# An antibody Fv against a P2-like prophage tail protein X

The surface this antibody covers is a short helical stretch and the loops around it, on a P2-like prophage tail protein X from Novispirillaceae. It offers hydrophobic side chains, exposed backbone and a scattering of charges. Nothing here is measured: the structures are predicted, and each sequence change is judged by how its computed interface compares.

The target sequence: MRTYAVDQDGIRLDRVVLDAYGTLAGAYEAVIEANPGLAGRIQALMAGDVVNLPSLPNPVQGAALPQRLFD

The starting Fv: VH: QVQLQETGGGLVQPGASMKLSCKASGFTISDYNIYWVRQRPGQGLEWVAWILKVNDQTDYNDKVKGRATITRDTSSNTAYLQMSSLTSEDTAVYYCARFHYALDYWGQGTTVTVSS VL: DIVLTQTPLTLPVSPGQRATISCRASQSLLDFDINFLQWYQQKPGQPPKLLVYWATNLESGVPARFSGSGSGTDFTLTIHPVEPEDFATYFCQQGPTLHYTFGGGTKLEIK

This is the structural model for those sequences.
Amino acid sequence: MRTYAVDQDGIRLDRVVLDAYGTLAGAYEAVIEANPGLAGRIQALMAGDVVNLPSLPNPVQGAALPQRLFD
Amino acid sequence: QVQLQETGGGLVQPGASMKLSCKASGFTISDYNIYWVRQRPGQGLEWVAWILKVNDQTDYNDKVKGRATITRDTSSNTAYLQMSSLTSEDTAVYYCARFHYALDYWGQGTTVTVSS
Amino acid sequence: DIVLTQTPLTLPVSPGQRATISCRASQSLLDFDINFLQWYQQKPGQPPKLLVYWATNLESGVPARFSGSGSGTDFTLTIHPVEPEDFATYFCQQGPTLHYTFGGGTKLEIK
Repeated sequence: MRTYAVDQDGIRLDRVVLDAYGTLAGAYEAVIEANPGLAGRIQALMAGDVVNLPSLPNPVQGAALPQRLFD
Repeated sequence: QVQLQETGGGLVQPGASMKLSCKASGFTISDYNIYWVRQRPGQGLEWVAWILKVNDQTDYNDKVKGRATITRDTSSNTAYLQMSSLTSEDTAVYYCARFHYALDYWGQGTTVTVSS
Repeated sequence: DIVLTQTPLTLPVSPGQRATISCRASQSLLDFDINFLQWYQQKPGQPPKLLVYWATNLESGVPARFSGSGSGTDFTLTIHPVEPEDFATYFCQQGPTLHYTFGGGTKLEIK
């Protein structure tokens, strides 16, 4: 599983996901599920955190955004 | 400096196959998502295929799915698009483009003409 | 797929004037407080060149006379003042998902 090592405090998880996958749709949820230990810090990761980057089970198909589970 | 250069276009007969190359310089091709995008004469832009830096995951526009393959080779720093069963609908300029939050760098394009 | 509709198809303007190009999406492009809408410029015989990403962010090296605005489904590219080198075709592109679609283009022409 590909990983990203966080090198400074305050990095947002959604930006890590965007850089890795080029999308948040489906990818953000997959990364959250692969990184349960980061759930409390998704807005501000800490240096030394390791983000697991899973393959997406089905590449997201174009017409609609998935329903988000959190506000 | 970041550059992409496509080669492999030309005149082809209907039913033939093609293999296009996209040579990257100034960056490592496996560190970025790569798109192939085409433009028919006098028309707009249409994505054809993409390959992700995460595990080289790929997908294709429905119009080419089943007859297109996108790959890349880190040792030559080159991405490829292979297509078979070409028709006149595939006549276009083919671009490769790098993704970094958007398609920030595009090659000059290579023209494929499928004669009727 | 998300459909992008650009208006007008052709926009005649004189140098020094303001040009306003519209792009409307068939569904919202807003996700995680990001509007996934890009603008590209294309001159004849050249590849597209990225101007604006995420609706409002100018790409490095793009002159400040270009600006993007809008949110959700309605987006605008504004050029003010128009310079002679700006006569080209402009495309919007959506990308909340990896299956990108492009608008049909707006040709900016000298009046």

Residues are numbered sequentially along each chain, with no antibody numbering scheme. Binder residues are marked VH or VL, and each mutant is made from the current lead, the best design up to that point.

## CDR-H1, CDR-H2 and CDR-L1

If the starting Fv is edited by VH S30H/V54A, it is predicted to bind the target less strongly. VH S30 in CDR-H1 only grazes target R2, while VH V54 in CDR-H2 rests against target A20 and Y21. The mutant cannot be placed reliably on the target, so its contacts are unknown. Alanine may give up useful hydrophobic surface, or histidine may crowd the edge, but the two effects cannot be separated.

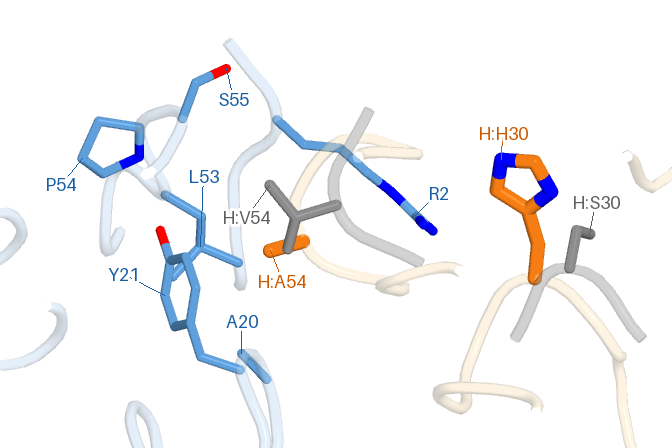
VH S30H/V54A near target R2, A20 and Y21, with old side chains in gray, new ones in orange and target residues in blue. These views use one predicted model apiece and draw its polar contacts as dashes; the text goes by what most predictions agree on, which may be fewer bonds.

If VL D31R is made, binding is likely to be much poorer. This CDR-L1 aspartate lies against target L65 and forms a salt bridge with target R68. The arginine mutant has no dependable modelled position, but a natural inference is that it replaces an attractive charge pair with a repulsive one.

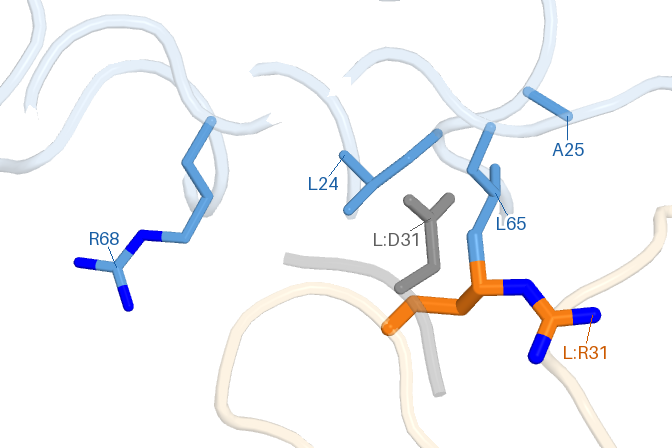
VL D31R with target L24, A25, L65 and R68.

VH K53R is probably far looser than the current lead. The CDR-H2 lysine forms a salt bridge with target D19, leans on target A20 and uses its backbone to hydrogen-bond to target R2. How the mutant sits is unresolved. Arginine keeps the charge, so the likelier problem is that its longer, broader side chain fits this spot badly.

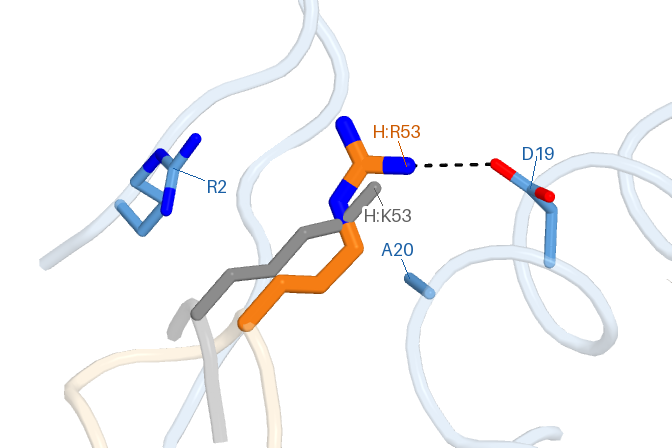
VH K53R with target R2, D19 and A20.

For VH L52T, the predicted outcome is a large loss of affinity. The leucine makes only glancing contact with target Y21, which does little to explain the result, and the mutant yields no trustworthy complex. Perhaps leucine supports the shape of CDR-H2 in a way that a small, polar residue cannot.

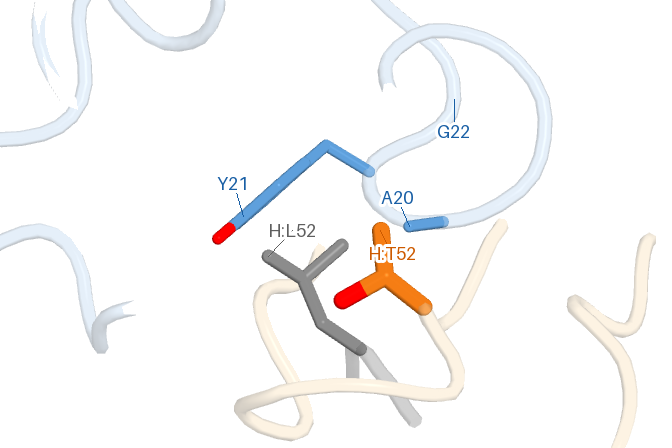
VH L52T with target A20, Y21 and G22.

Grafting VH L52Q onto the current lead is expected to loosen its grip, though less severely. Again the binding geometry is uncertain. Glutamine is closer to leucine in size than threonine is, but both are polar, so this position beside target Y21 may need hydrophobic bulk.

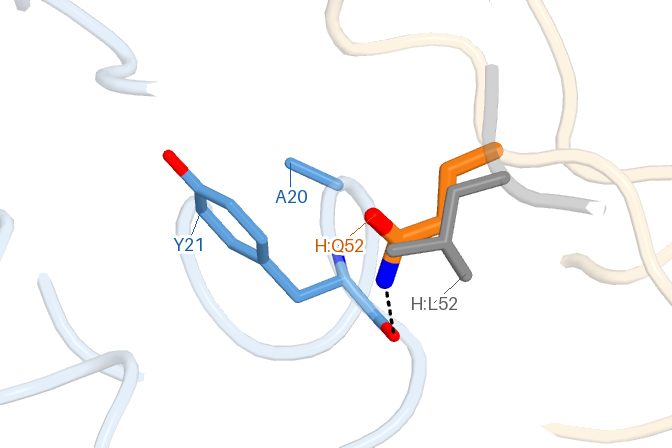
VH L52Q with target A20 and Y21.

## The CDR3 loops and the rim near target R2

With VL L98V, the predicted affinity falls. This CDR-L3 leucine sits against target G22 and T23, just past the helix. No clear arrangement emerges for the mutant. Valine is also hydrophobic, but it is shorter and branches closer to the backbone, so it may fit that turn less well.

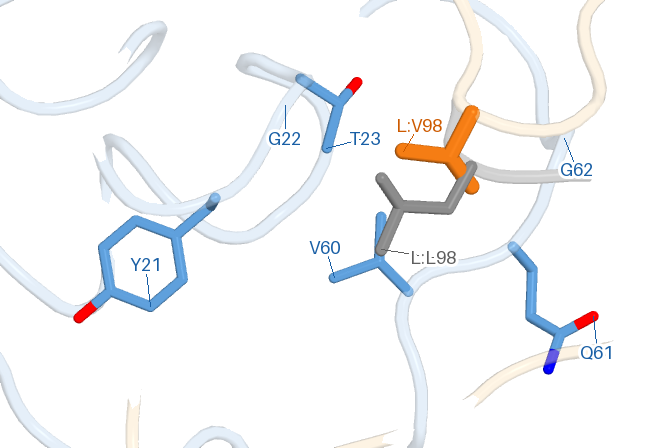
VL L98V with target Y21, G22, T23 and V60.

Edited by VH D31I, the Fv is predicted to bind less strongly. This aspartate belongs to CDR-H1 and just brushes target R2. With the mutant's placement in doubt, the contacts say little, although a negative charge plausibly suits an arginine's neighborhood better than a hydrophobic group does.

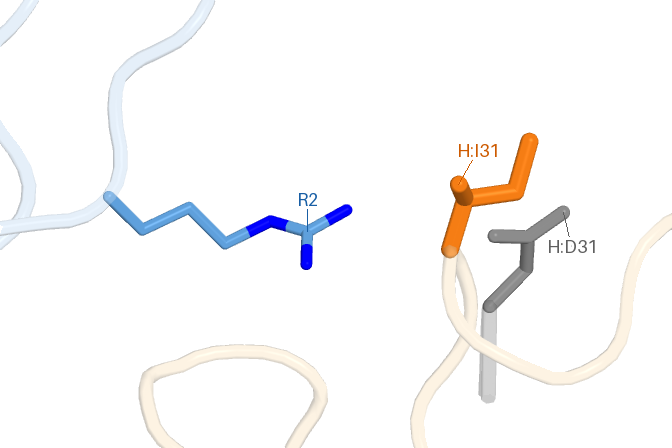
VH D31I with target R2.

If VL T97N/Y100G is made, binding is likely to be much weaker. In CDR-L3, VL T97 touches target V60 and VL Y100 skims target G22. The mutant does not settle into a credible complex. Asparagine lacks threonine's methyl group, and glycine removes a whole ring while making the loop more flexible. Either could be responsible.

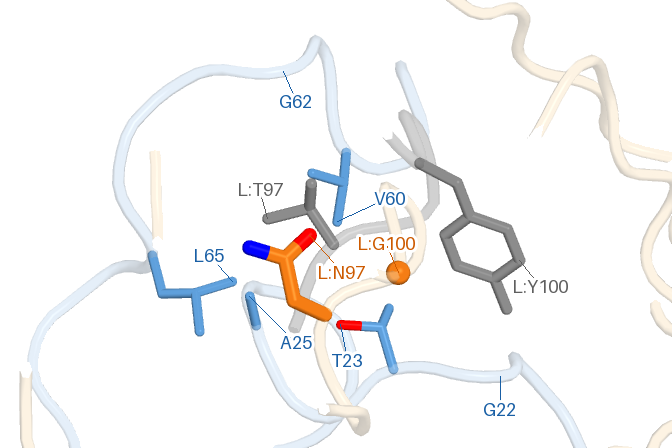
VL T97N/Y100G with target G22, T23, V60 and G62.

VH F99L with VL L98G is probably far looser than the current lead. VH F99 in CDR-H3 covers target G22, and VL L98 meets both G22 and T23. A glycine leaves the target's backbone open to close packing, and shrinking both partners may strip that away. The mutant's own contacts cannot be determined, and neither substitution can be blamed individually.

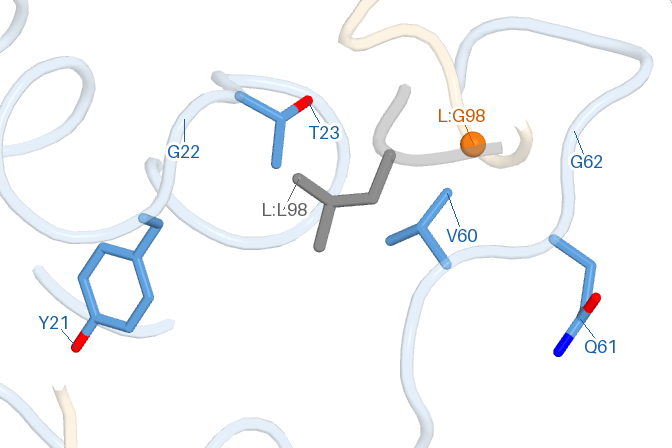
VL L98G, laid onto the earlier design's pose, with target Y21, G22, T23 and V60.

For VH Y101P with VL P96Y, the predicted outcome is a gain of affinity. VH Y101 in CDR-H3 lies against target L18 and D19, whereas the proline that replaces it makes no lasting target contact. In CDR-L3, the new VL Y96 keeps the backbone hydrogen bond to target T23 and rests on target A25, where VL P96 met L65. VL D31 also picks up contact with target L24.

The tyrosine may seat VL better on this turn, or the proline may stiffen CDR-H3 helpfully. The credit belongs to the pair, and both substitutions are carried into the new lead.

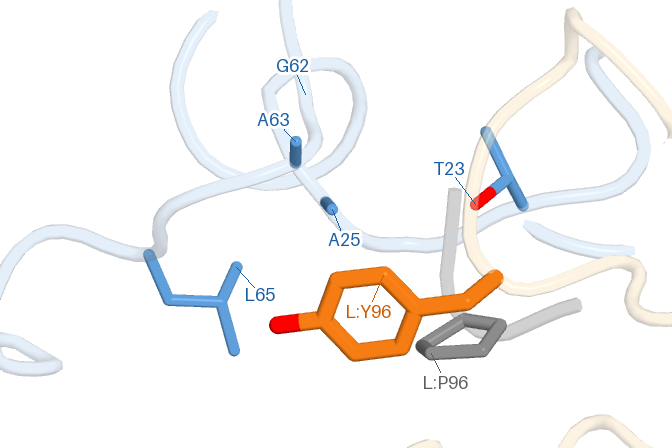
VL P96Y with target T23, A25 and L65.

## Along the target's loops and helix

Grafting VH Q57I onto the current lead is expected to loosen its grip greatly. The CDR-H2 glutamine runs along target S55 and L56 and hydrogen-bonds to the L56 backbone. The mutant's orientation is unclear, but an isoleucine side chain cannot make that bond and may leave a backbone group without a partner.

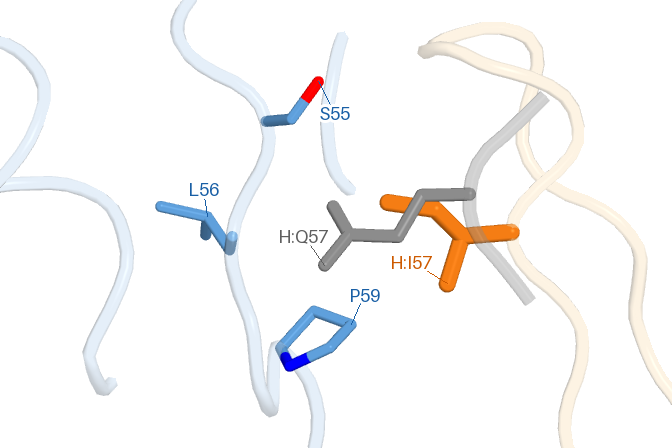
VH Q57I with target S55, L56 and P59.

With VL I34P, the predicted affinity falls steeply. The isoleucine only lightly meets target R15 and L18, and the mutant offers no reliable structure to inspect. Such marginal contacts hardly account for the drop. Proline restricts the backbone and removes an amide hydrogen, so it may distort CDR-L1, where VL F32 and F36 press on the target.

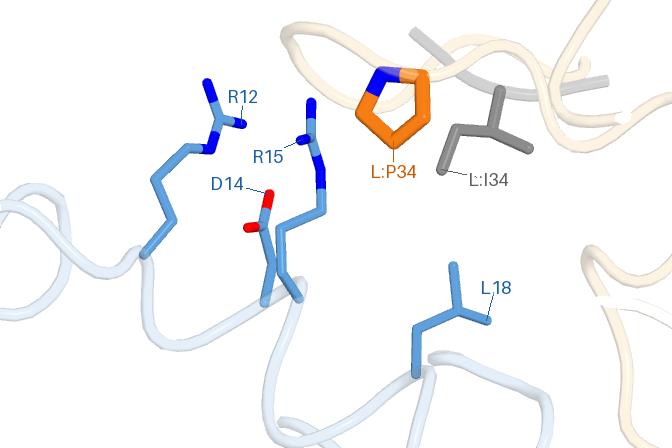
VL I34P with target R12, D14, R15 and L18.

If the current lead is edited by VL Y100F, it is predicted to bind much more strongly. The tyrosine only grazes target G22, and the phenylalanine has no persistent target contact. The differences appear in VH: relative to the current lead, VH N33 gains a hydrogen bond to the backbone of target Y21, VH N55 gains one to the backbone of target L53, and VH H100 loses one to target D19.

Local contacts do not explain the gain. Dropping the hydroxyl while keeping the ring may let the neighboring loops settle more favorably. This mutant becomes the current lead.

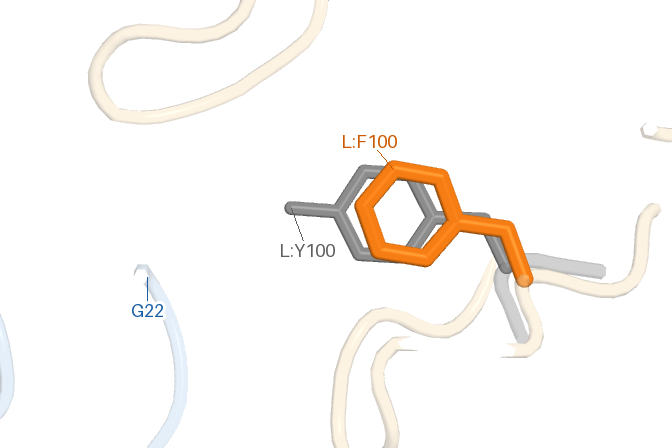
VL Y100F with target G22.

If VL D31Q is made, binding is likely to be poorer. In the current lead, the aspartate hydrogen-bonds to the backbone of target A25 and pairs with target R68. Glutamine keeps the hydrogen bond and lies against target L24 and A25, but the salt bridge disappears, as does the contact between VL F32 and R68. With neutral glutamine costly and positive arginine costlier in the earlier lead, the negative charge appears to matter here.

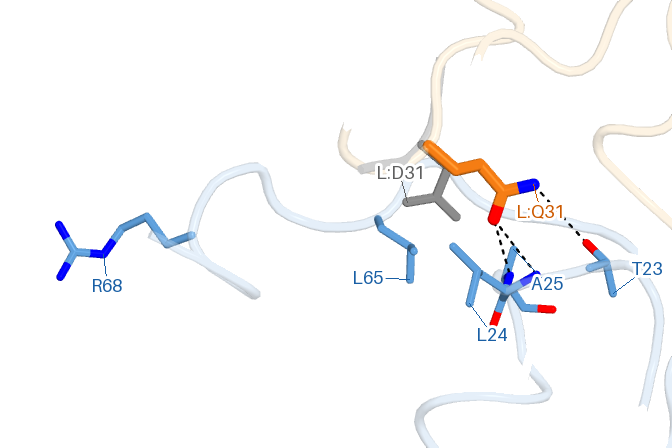
VL D31Q with target L24, A25 and R68.

VL L98F is probably far looser than the current lead. Leucine here rests on target T23, while phenylalanine also reaches target Y21, A27, L56 and V60. Elsewhere, VH H100 regains its hydrogen bond to target D19, VL I34 meets target R15, and the backbone of VL G95 bonds to target T23. However, VH N55 loses its bond to the target L53 backbone and VL Y96 leaves target A25.

More contact does not guarantee a better predicted fit, and the ring may push the Fv out of its preferred position. Since valine also fares worse, this site seems to favor leucine's particular size and shape.

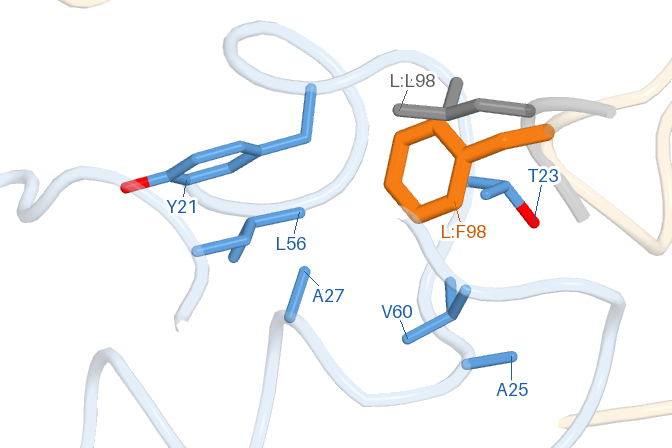
VL L98F with target Y21, T23, A27, L56 and V60.

## What the target wants from a binder

The best design overall carries VH Y101P and VL P96Y/Y100F. It is predicted to bind far better than the starting Fv, though its modelled interface is only moderately certain.

Its sequence: VH: QVQLQETGGGLVQPGASMKLSCKASGFTISDYNIYWVRQRPGQGLEWVAWILKVNDQTDYNDKVKGRATITRDTSSNTAYLQMSSLTSEDTAVYYCARFHPALDYWGQGTTVTVSS VL: DIVLTQTPLTLPVSPGQRATISCRASQSLLDFDINFLQWYQQKPGQPPKLLVYWATNLESGVPARFSGSGSGTDFTLTIHPVEPEDFATYFCQQGYTLHFTFGGGTKLEIK

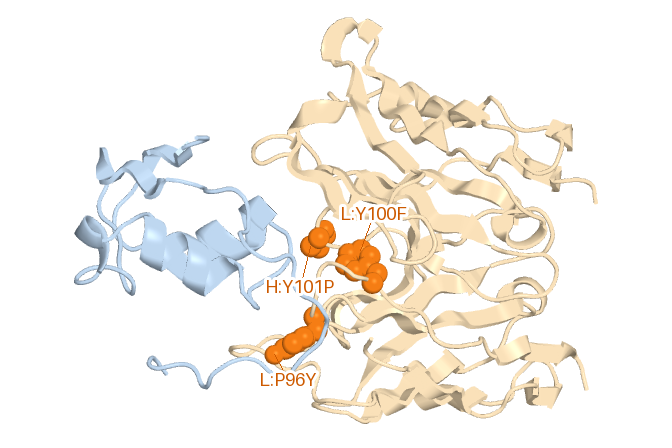
The final complex, with the target in pale blue, the binder in pale orange and side chains that differ from the start as orange spheres.

On the VH side, the predictions favor polar groups that meet exposed target backbone: VH N33 at Y21, K53 at R2 and D19, N55 at R2 and L53, and Q57 at L56. Hydrophobic VH V54 covers target A20 and Y21, and VH F99 covers G22.

On the VL side, they favor an acidic VL D31 opposite target R68, and the final model also pairs VL D33 with target R15. The aromatics VL F32, F36 and W54 cover the patch around target L18 and L24, although they are not varied here. At target T23 and A25, the preferred combination is leucine at VL 98 and tyrosine at VL 96, the latter tested only alongside VH P101.

Positions with little direct contact matter too: the predictions favor phenylalanine at VL 100, leucine at VH 52 and aspartate at VH 31. They argue against removing or reversing the charge at VL 31, replacing VH K53 with arginine or VH Q57 with isoleucine, putting proline at VL 34, and making VL 98 either smaller or bulkier.